# A minibinder against a DUF2262 domain-containing protein

The target is a DUF2262 domain-containing protein from Bacillus pumilus.

Target sequence: MLEEAKKPVFYHNDLLGTFELVKGLDLFETTIQWSNQECLLYFNLEEDEKVNDSLRTARQLMKEQTTWDASIKSFAANQLLELAKDWQEQDDSSETQEELTLDQFMSRISLESLHAYPDGEFEVYCHDGDLFWGHVIIVSGNINGTFQDAHIAG

Starting minibinder, 77 residues: MDEEEEELKEKMKMFEEQQKKFKKMFRKFRRRLKRKDKSPPLFFDFDGFNREEYKKHRKEFIKVLAKLRLLRRKLKQ

Modelled complex:
Amino acid sequence: MLEEAKKPVFYHNDLLGTFELVKGLDLFETTIQWSNQECLLYFNLEEDEKVNDSLRTARQLMKEQTTWDASIKSFAANQLLELAKDWQEQDDSSETQEELTLDQFMSRISLESLHAYPDGEFEVYCHDGDLFWGHVIIVSGNINGTFQDAHIAG
Amino acid sequence: MDEEEEELKEKMKMFEEQQKKFKKMFRKFRRRLKRKDKSPPLFFDFDGFNREEYKKHRKEFIKVLAKLRLLRRKLKQ
Repeated sequence: MLEEAKKPVFYHNDLLGTFELVKGLDLFETTIQWSNQECLLYFNLEEDEKVNDSLRTARQLMKEQTTWDASIKSFAANQLLELAKDWQEQDDSSETQEELTLDQFMSRISLESLHAYPDGEFEVYCHDGDLFWGHVIIVSGNINGTFQDAHIAG
Repeated sequence: MDEEEEELKEKMKMFEEQQKKFKKMFRKFRRRLKRKDKSPPLFFDFDGFNREEYKKHRKEFIKVLAKLRLLRRKLKQ
């Protein structure tokens, strides 16, 4: 009984691979390659129609990942560059006084995980490249090309 | 207010508390990392919180954030 209760639950997708249910969170998780790095991919445990729609969101992002990677990072940089400059000025260990640029911001961050939702909605969680002292950069958008929000958490 | 909505709100409060716990943990880690650069060798992994533990907790934190987004979306329905 205890051994059966710990049995993993899987969801198999021909294009995206095998996801495992994260116990207690109703999230399916797998590892994908994004920009030649490992990235976690999530979708929610829901009824089949919504699951299929979420996986469509994920497939669209993966299909055009070079473009999406640049667009996500550009949006994050445009929203958060001034905040990163403020944090840089407050860092006592900083030796340089060179101004942080959009290109430097974009080059320092990388996608850590991606959460796909129905109706083309997604969230991306990024490594901050020490721009925000280890905080998570979070970008919300839609596969129709619109972005809703970029902020940090931690 | 129906039973389903109240259950979702209770779950959301639980994960919000987890989020706060992670944030406190990360603040402690950042302060200790700063001191470790200037501390004697006795403080390396001895206090039970190192970079590998931070990476593990960061991944769990992201899952909590993802769950909170799902719960907020369900409350809008």

Every structure and effect on binding described here is a computed estimate, presumably sensible but never measured.

## Contacts with the target's loops and strands

Would you expect the R58A variant, altered in the binder's helix 2, to bind less or more avidly than the starting design? Far less avidly, by prediction. Binder Arg58 forms a salt bridge with target Glu112, hydrogen bonds to the backbone of Cys126 and Gly134, and rests against Val136. Alanine's methyl group can supply none of those polar bonds, which may be why the variant cannot be placed reliably on the target. The starting design remains the parent sequence, the best so far, on which the next step builds.

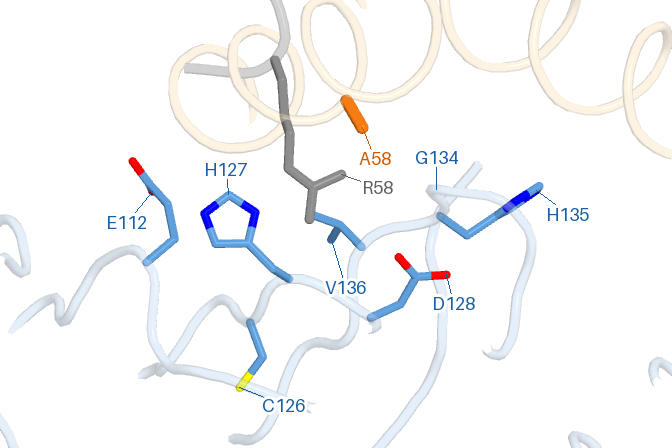
R58A is shown near target Glu112, Cys126 and Gly134, with the old side chain gray, the new one orange and target residues blue. The close-ups each come from a single predicted structure, whose polar contacts are dashed; some don't hold up in repeat predictions, and the text doesn't count them.

Is L70I, further along helix 2, good or bad for binding? Good, the prediction says. Binder Leu70 lies against target Asn44, and isoleucine keeps that contact while also reaching Leu27. The two side chains are equally large, but isoleucine branches closer to the backbone, a shape that seems to suit these strands. L70I enters the parent sequence.

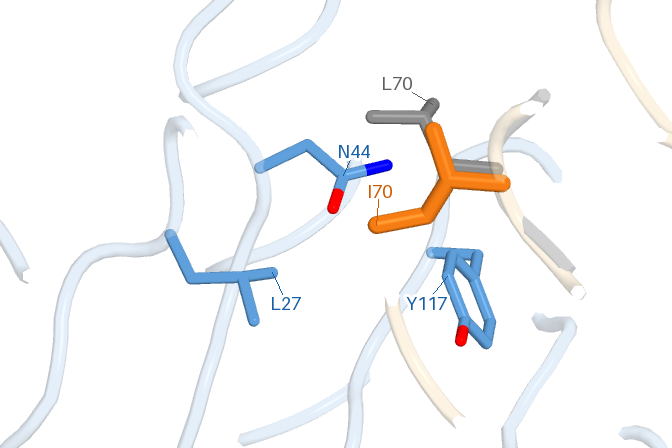
L70I is shown beside target Leu27, Asn44 and Tyr117.

Suppose someone swaps in Y54K on helix 2. Would that be an upgrade? No, a large predicted downgrade. Binder Tyr54 hydrogen bonds to the backbone of target Gly134, whereas lysine finds no lasting partner. Binder Arg30 also trades a backbone hydrogen bond to target Trp133 for packing against it, and binder Arg58 settles against target Glu112. The rigid tyrosine ring probably positions a bond to this loop better than flexible lysine can. Tyr54 stays.

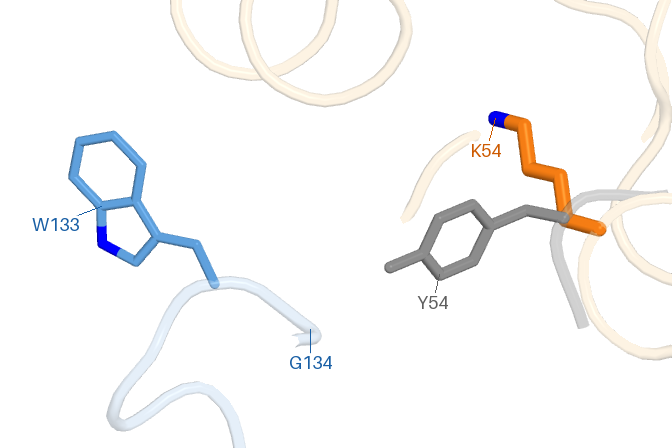
Y54K is shown beside target Trp133 and Gly134.

Does the K34A variant, changed in helix 1, bind less or more avidly than the parent sequence? About equally, as modelled. Binder Lys34 only grazes target Trp133, and alanine makes no persistent contact, so there appears to be little to lose. The substitution is not carried forward.

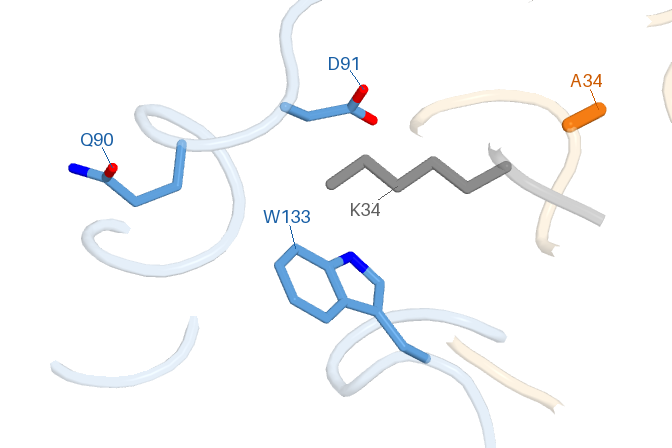
K34A is shown with target Gln90, Asp91 and Trp133.

Good or bad for binding: R30N, one turn earlier on helix 1? Very bad, according to the prediction. Binder Arg30 lies against target His135 and hydrogen bonds to it, as well as to the backbone of Trp133 and Gly154. With asparagine, no trustworthy arrangement of the complex emerges. Asparagine can form hydrogen bonds too, but it is uncharged and probably too short to span these loop residues. Arg30 is retained.

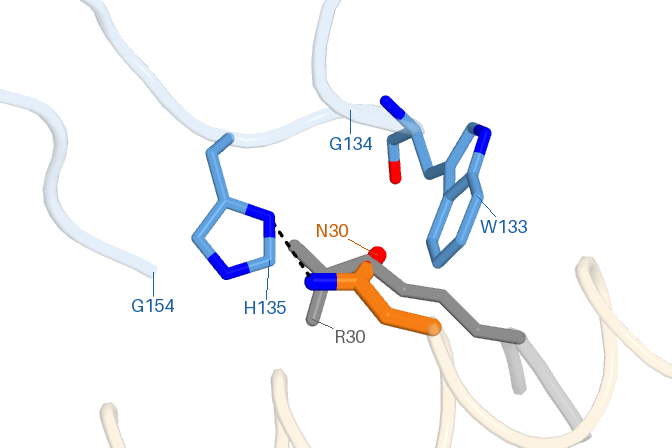
R30N is shown with target Trp133, His135 and Gly154.

If R69S goes into helix 2, is that an upgrade? Yes, a computed upgrade. Binder Arg69 leans on target Glu123 and forms a salt bridge with it. Serine hydrogen bonds to the same glutamate, and binder Arg73 now meets target Tyr117. A small polar residue may satisfy the acid while leaving its neighbours more room, so a salt bridge is not automatically the best option. R69S joins L70I in the parent sequence.

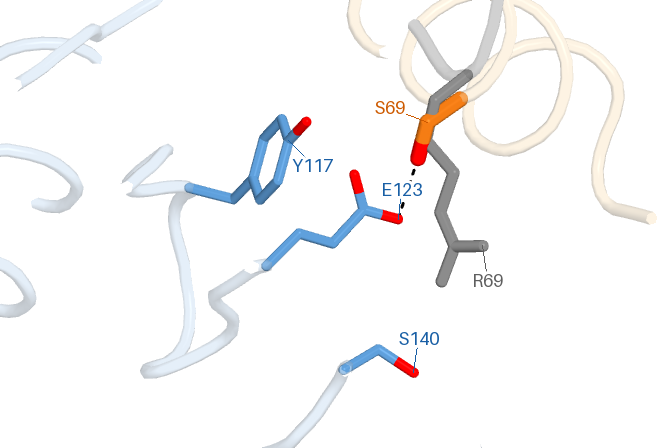
R69S is shown near target Tyr117, Glu123 and Ser140.

## The middle of helix 2

Can you tell whether the I62V variant binds less or more avidly than the parent sequence? Less avidly, by prediction. Binder Ile62 touches target Glu112, Tyr125 and Val136, while valine, one carbon smaller, loses Glu112. The binder also gives up contacts with target Leu25 and His115, and new polar links to Tyr117 and Asp26 apparently do not compensate. Isoleucine likely fills this space better, and it stays.

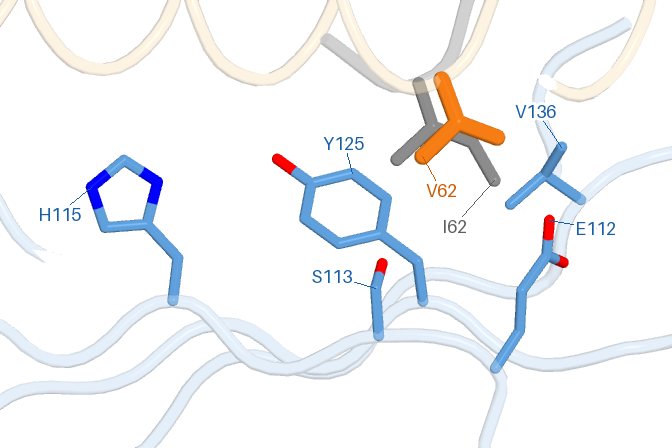
I62V is shown among target Glu112, Tyr125 and Val136.

Is the neighbouring substitution F61M good or bad for binding? Bad, as modelled. The ring of binder Phe61 covers target Val136, Ala153 and Gly154, but methionine retains only Gly154. Although the backbone of binder Ala66 gains a hydrogen bond to target Tyr125, a slender, flexible chain seems a poor replacement for a broad ring over these small residues. Phe61 is kept.

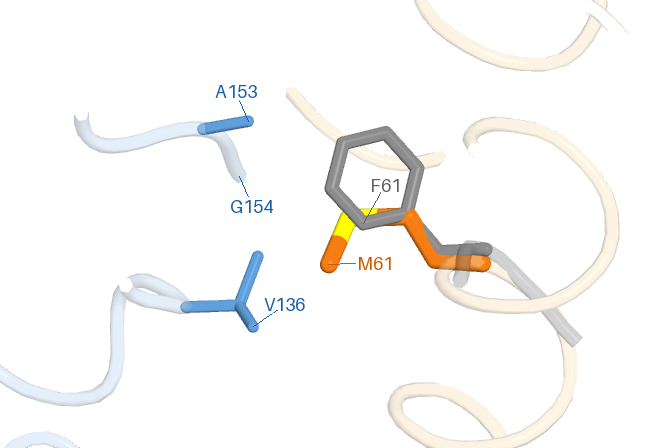
F61M is shown against target Val136, Ala153 and Gly154.

Suppose the next step brings in R58M. Would binding improve? No, it is predicted to suffer greatly. Methionine has much of the length of binder Arg58, but cannot reproduce its salt bridge to target Glu112 or its bonds to the Cys126 and Gly134 backbone. The binder's placement becomes uncertain, suggesting that a long nonpolar chain is not enough. The parent sequence is unchanged.

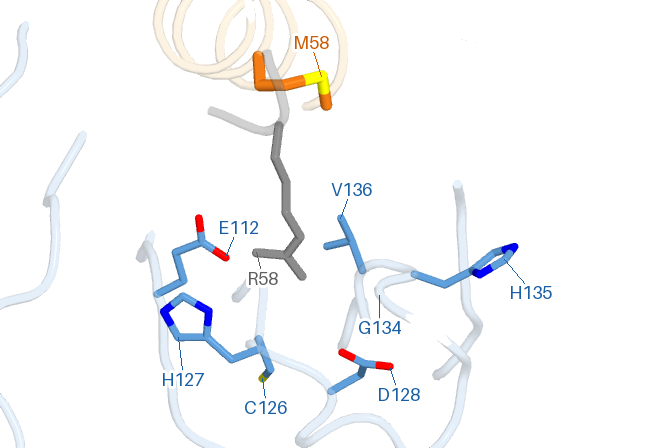
R58M is laid onto the earlier design's pose, near target Glu112, Cys126 and Gly134.

Would the R58Y variant bind less or more avidly than the parent sequence? Much less avidly, the computation says. Tyrosine lies against target His127, Gly134, His135 and Val136 and hydrogen bonds to the His135 backbone, but arginine's salt bridge and original backbone bonds are gone. Elsewhere, contacts are gained with target Gly24, Tyr42 and Gly154 and lost with Leu25 and Tyr117. Added packing seems unable to replace the charged network, and the substitution is dropped.

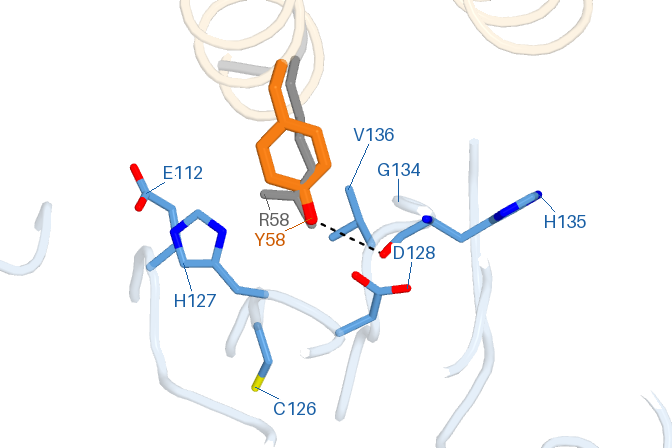
R58Y is shown with target Glu112, His127, Gly134, His135 and Val136.

Good or bad for binding: F61Y? Bad, by prediction. Tyrosine preserves the contacts of binder Phe61 with target Val136, Ala153 and Gly154 and adds a hydrogen bond to the Gly154 backbone. Binder Ser69 gains a bond to target Tyr117, while binder Ile70 shifts from that residue to target His115. These contacts do not explain the decline, though partly burying a hydroxyl could carry a cost. Phenylalanine stays.

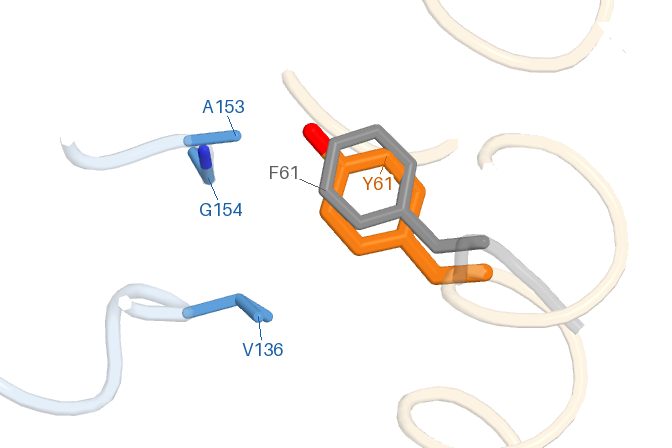
F61Y is shown against target Val136, Ala153 and Gly154.

Imagine swapping in R58K. Is that an upgrade? No, a modelled downgrade, though milder than the other replacements of binder Arg58. Lysine keeps the contacts with target Gly134 and Val136, but pairs with Asp128 instead of Glu112 and loses the Cys126 bond. The binder also sheds packing on target Leu25 and Gly154 while gaining polar links to Tyr117 and Asp119. Positive charge seems to do part of the job, with arginine's forked tip needed to engage several partners at once. Arg58 remains.

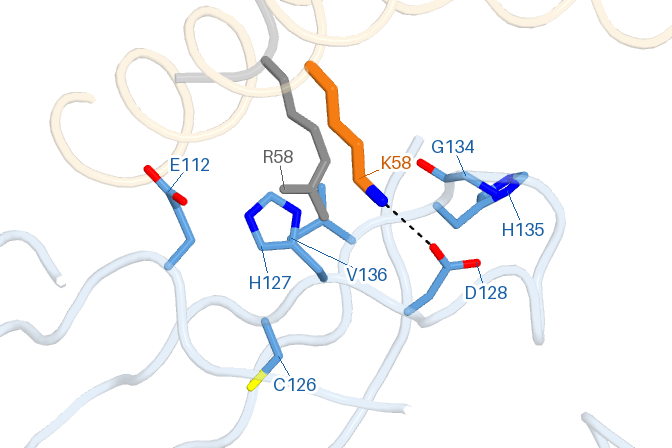
R58K is shown near target Glu112, Cys126, Asp128 and Gly134.

Do you expect the A66I variant to bind less or more avidly than the parent sequence? More avidly, according to the prediction. Binder Ala66 touches only target His115, whereas isoleucine also reaches Leu27, Tyr42 and Tyr125. Nearby, binder Lys67 gains contact with target Leu27, and binder Ser69 bonds to target Tyr117. The larger hydrophobic side chain probably fills space that alanine leaves open over the strands. A66I is added to the parent sequence.

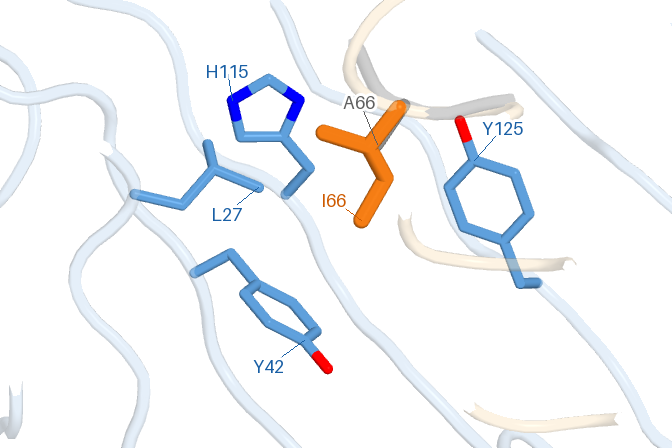
A66I is shown among target Leu27, Tyr42, His115 and Tyr125.

## Helix 1 and the C-terminal part of helix 2

Is R30L, on helix 1, good or bad for binding? Very bad, as computed. In the parent sequence, binder Arg30 rests on target His135 and hydrogen bonds to the Gly154 backbone. Leucine meets Trp133 instead, and the binder shifts, losing contacts with target Leu25, Tyr117 and Asp119 while picking up Val22. Taken with R30N, this suggests that the position needs both reach and a polar tip. The substitution is discarded.

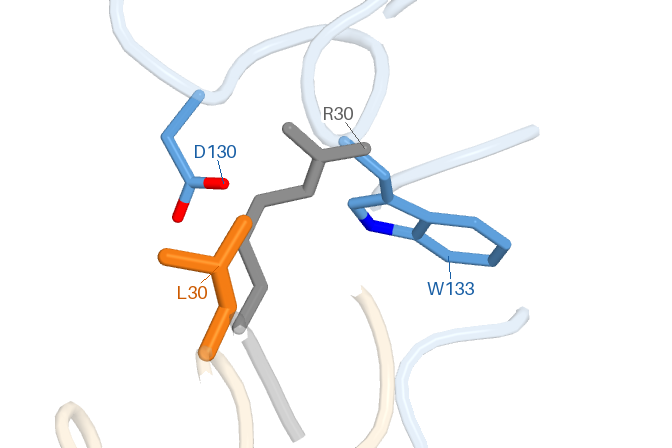
R30L is shown near target Asp130 and Trp133, with the old binder laid onto the new pose.

Suppose someone introduces R27N on the same helix. Would that be an upgrade? No, the prediction is more of a wash. Neither binder Arg27 nor the asparagine engages the target consistently, which likely explains why losing this arginine matters so little. The parent sequence stands.

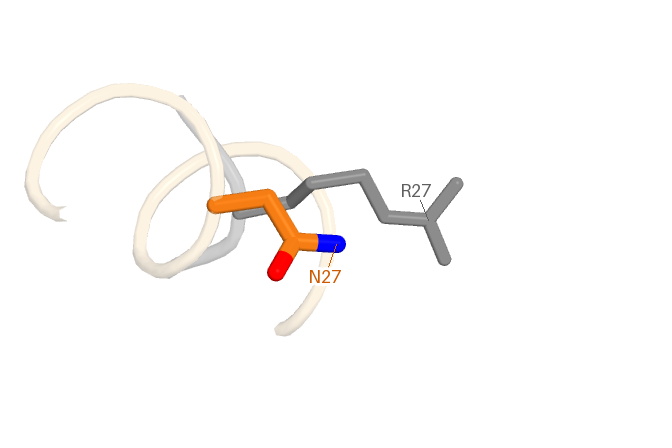
R27N is shown with no target residue close enough to be drawn.

Does the I70V variant, altered in helix 2, bind less or more avidly than the parent sequence? About equally, by prediction. Binder Ile70 now touches target Asn44, His115 and Tyr117, and its backbone hydrogen bonds to Tyr117. Valine keeps only the packing against Tyr117, so the contacts do not account for the even result. Ile70 is kept.

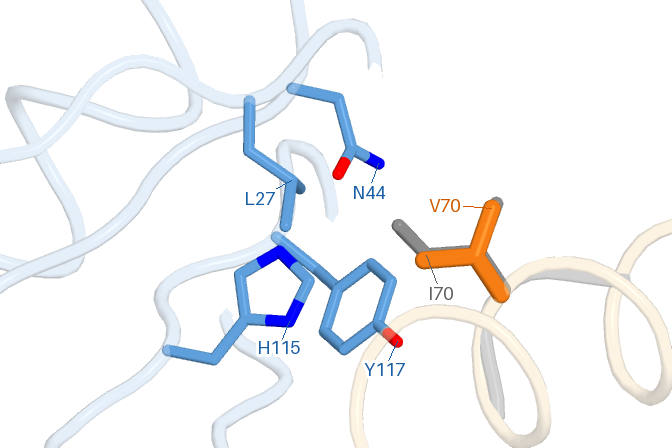
I70V is shown beside target Leu27, Asn44, His115 and Tyr117.

## The whole interface

The best design overall carries A66I/R69S/L70I. It is predicted to bind far better than the starting design, and its interface is modelled with confidence.

Final sequence: MDEEEEELKEKMKMFEEQQKKFKKMFRKFRRRLKRKDKSPPLFFDFDGFNREEYKKHRKEFIKVLIKLSILRRKLKQ

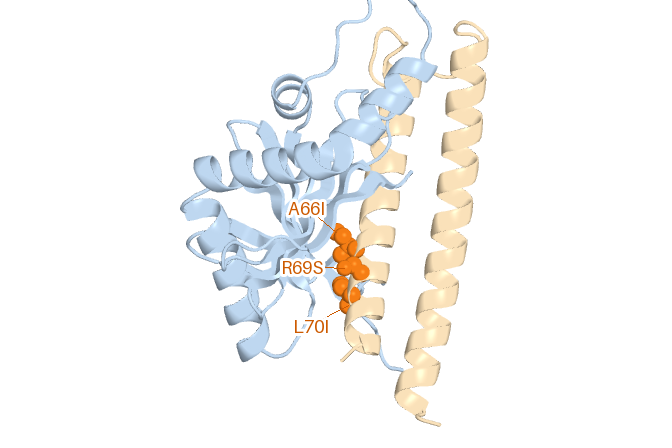
The whole final complex is shown with the target pale blue, the binder pale orange and the side chains that differ from the start as orange spheres.

Around the target's Trp133 to His135 loop, the predictions favor long side chains that hydrogen bond to backbone. Binder Arg58 links target Glu112, Cys126 and Gly134, binder Tyr54 also bonds to Gly134, and binder Arg30 spans target His135 and Gly154. Every replacement tried at these positions fares worse, even lysine at 58.

Across the target's strands, they favor closely fitted hydrophobic residues on the binder's helix 2: phenylalanine at 61, isoleucine at 62 and 66, and isoleucine or valine at 70. Beside them, a small polar serine at 69 suits target Glu123 and Tyr117 better than arginine does. The predictions argue against shortening binder Ile62, leaving only alanine at 66, or exchanging Phe61 for methionine or tyrosine, while binder positions 27 and 34 appear indifferent to the substitutions tried.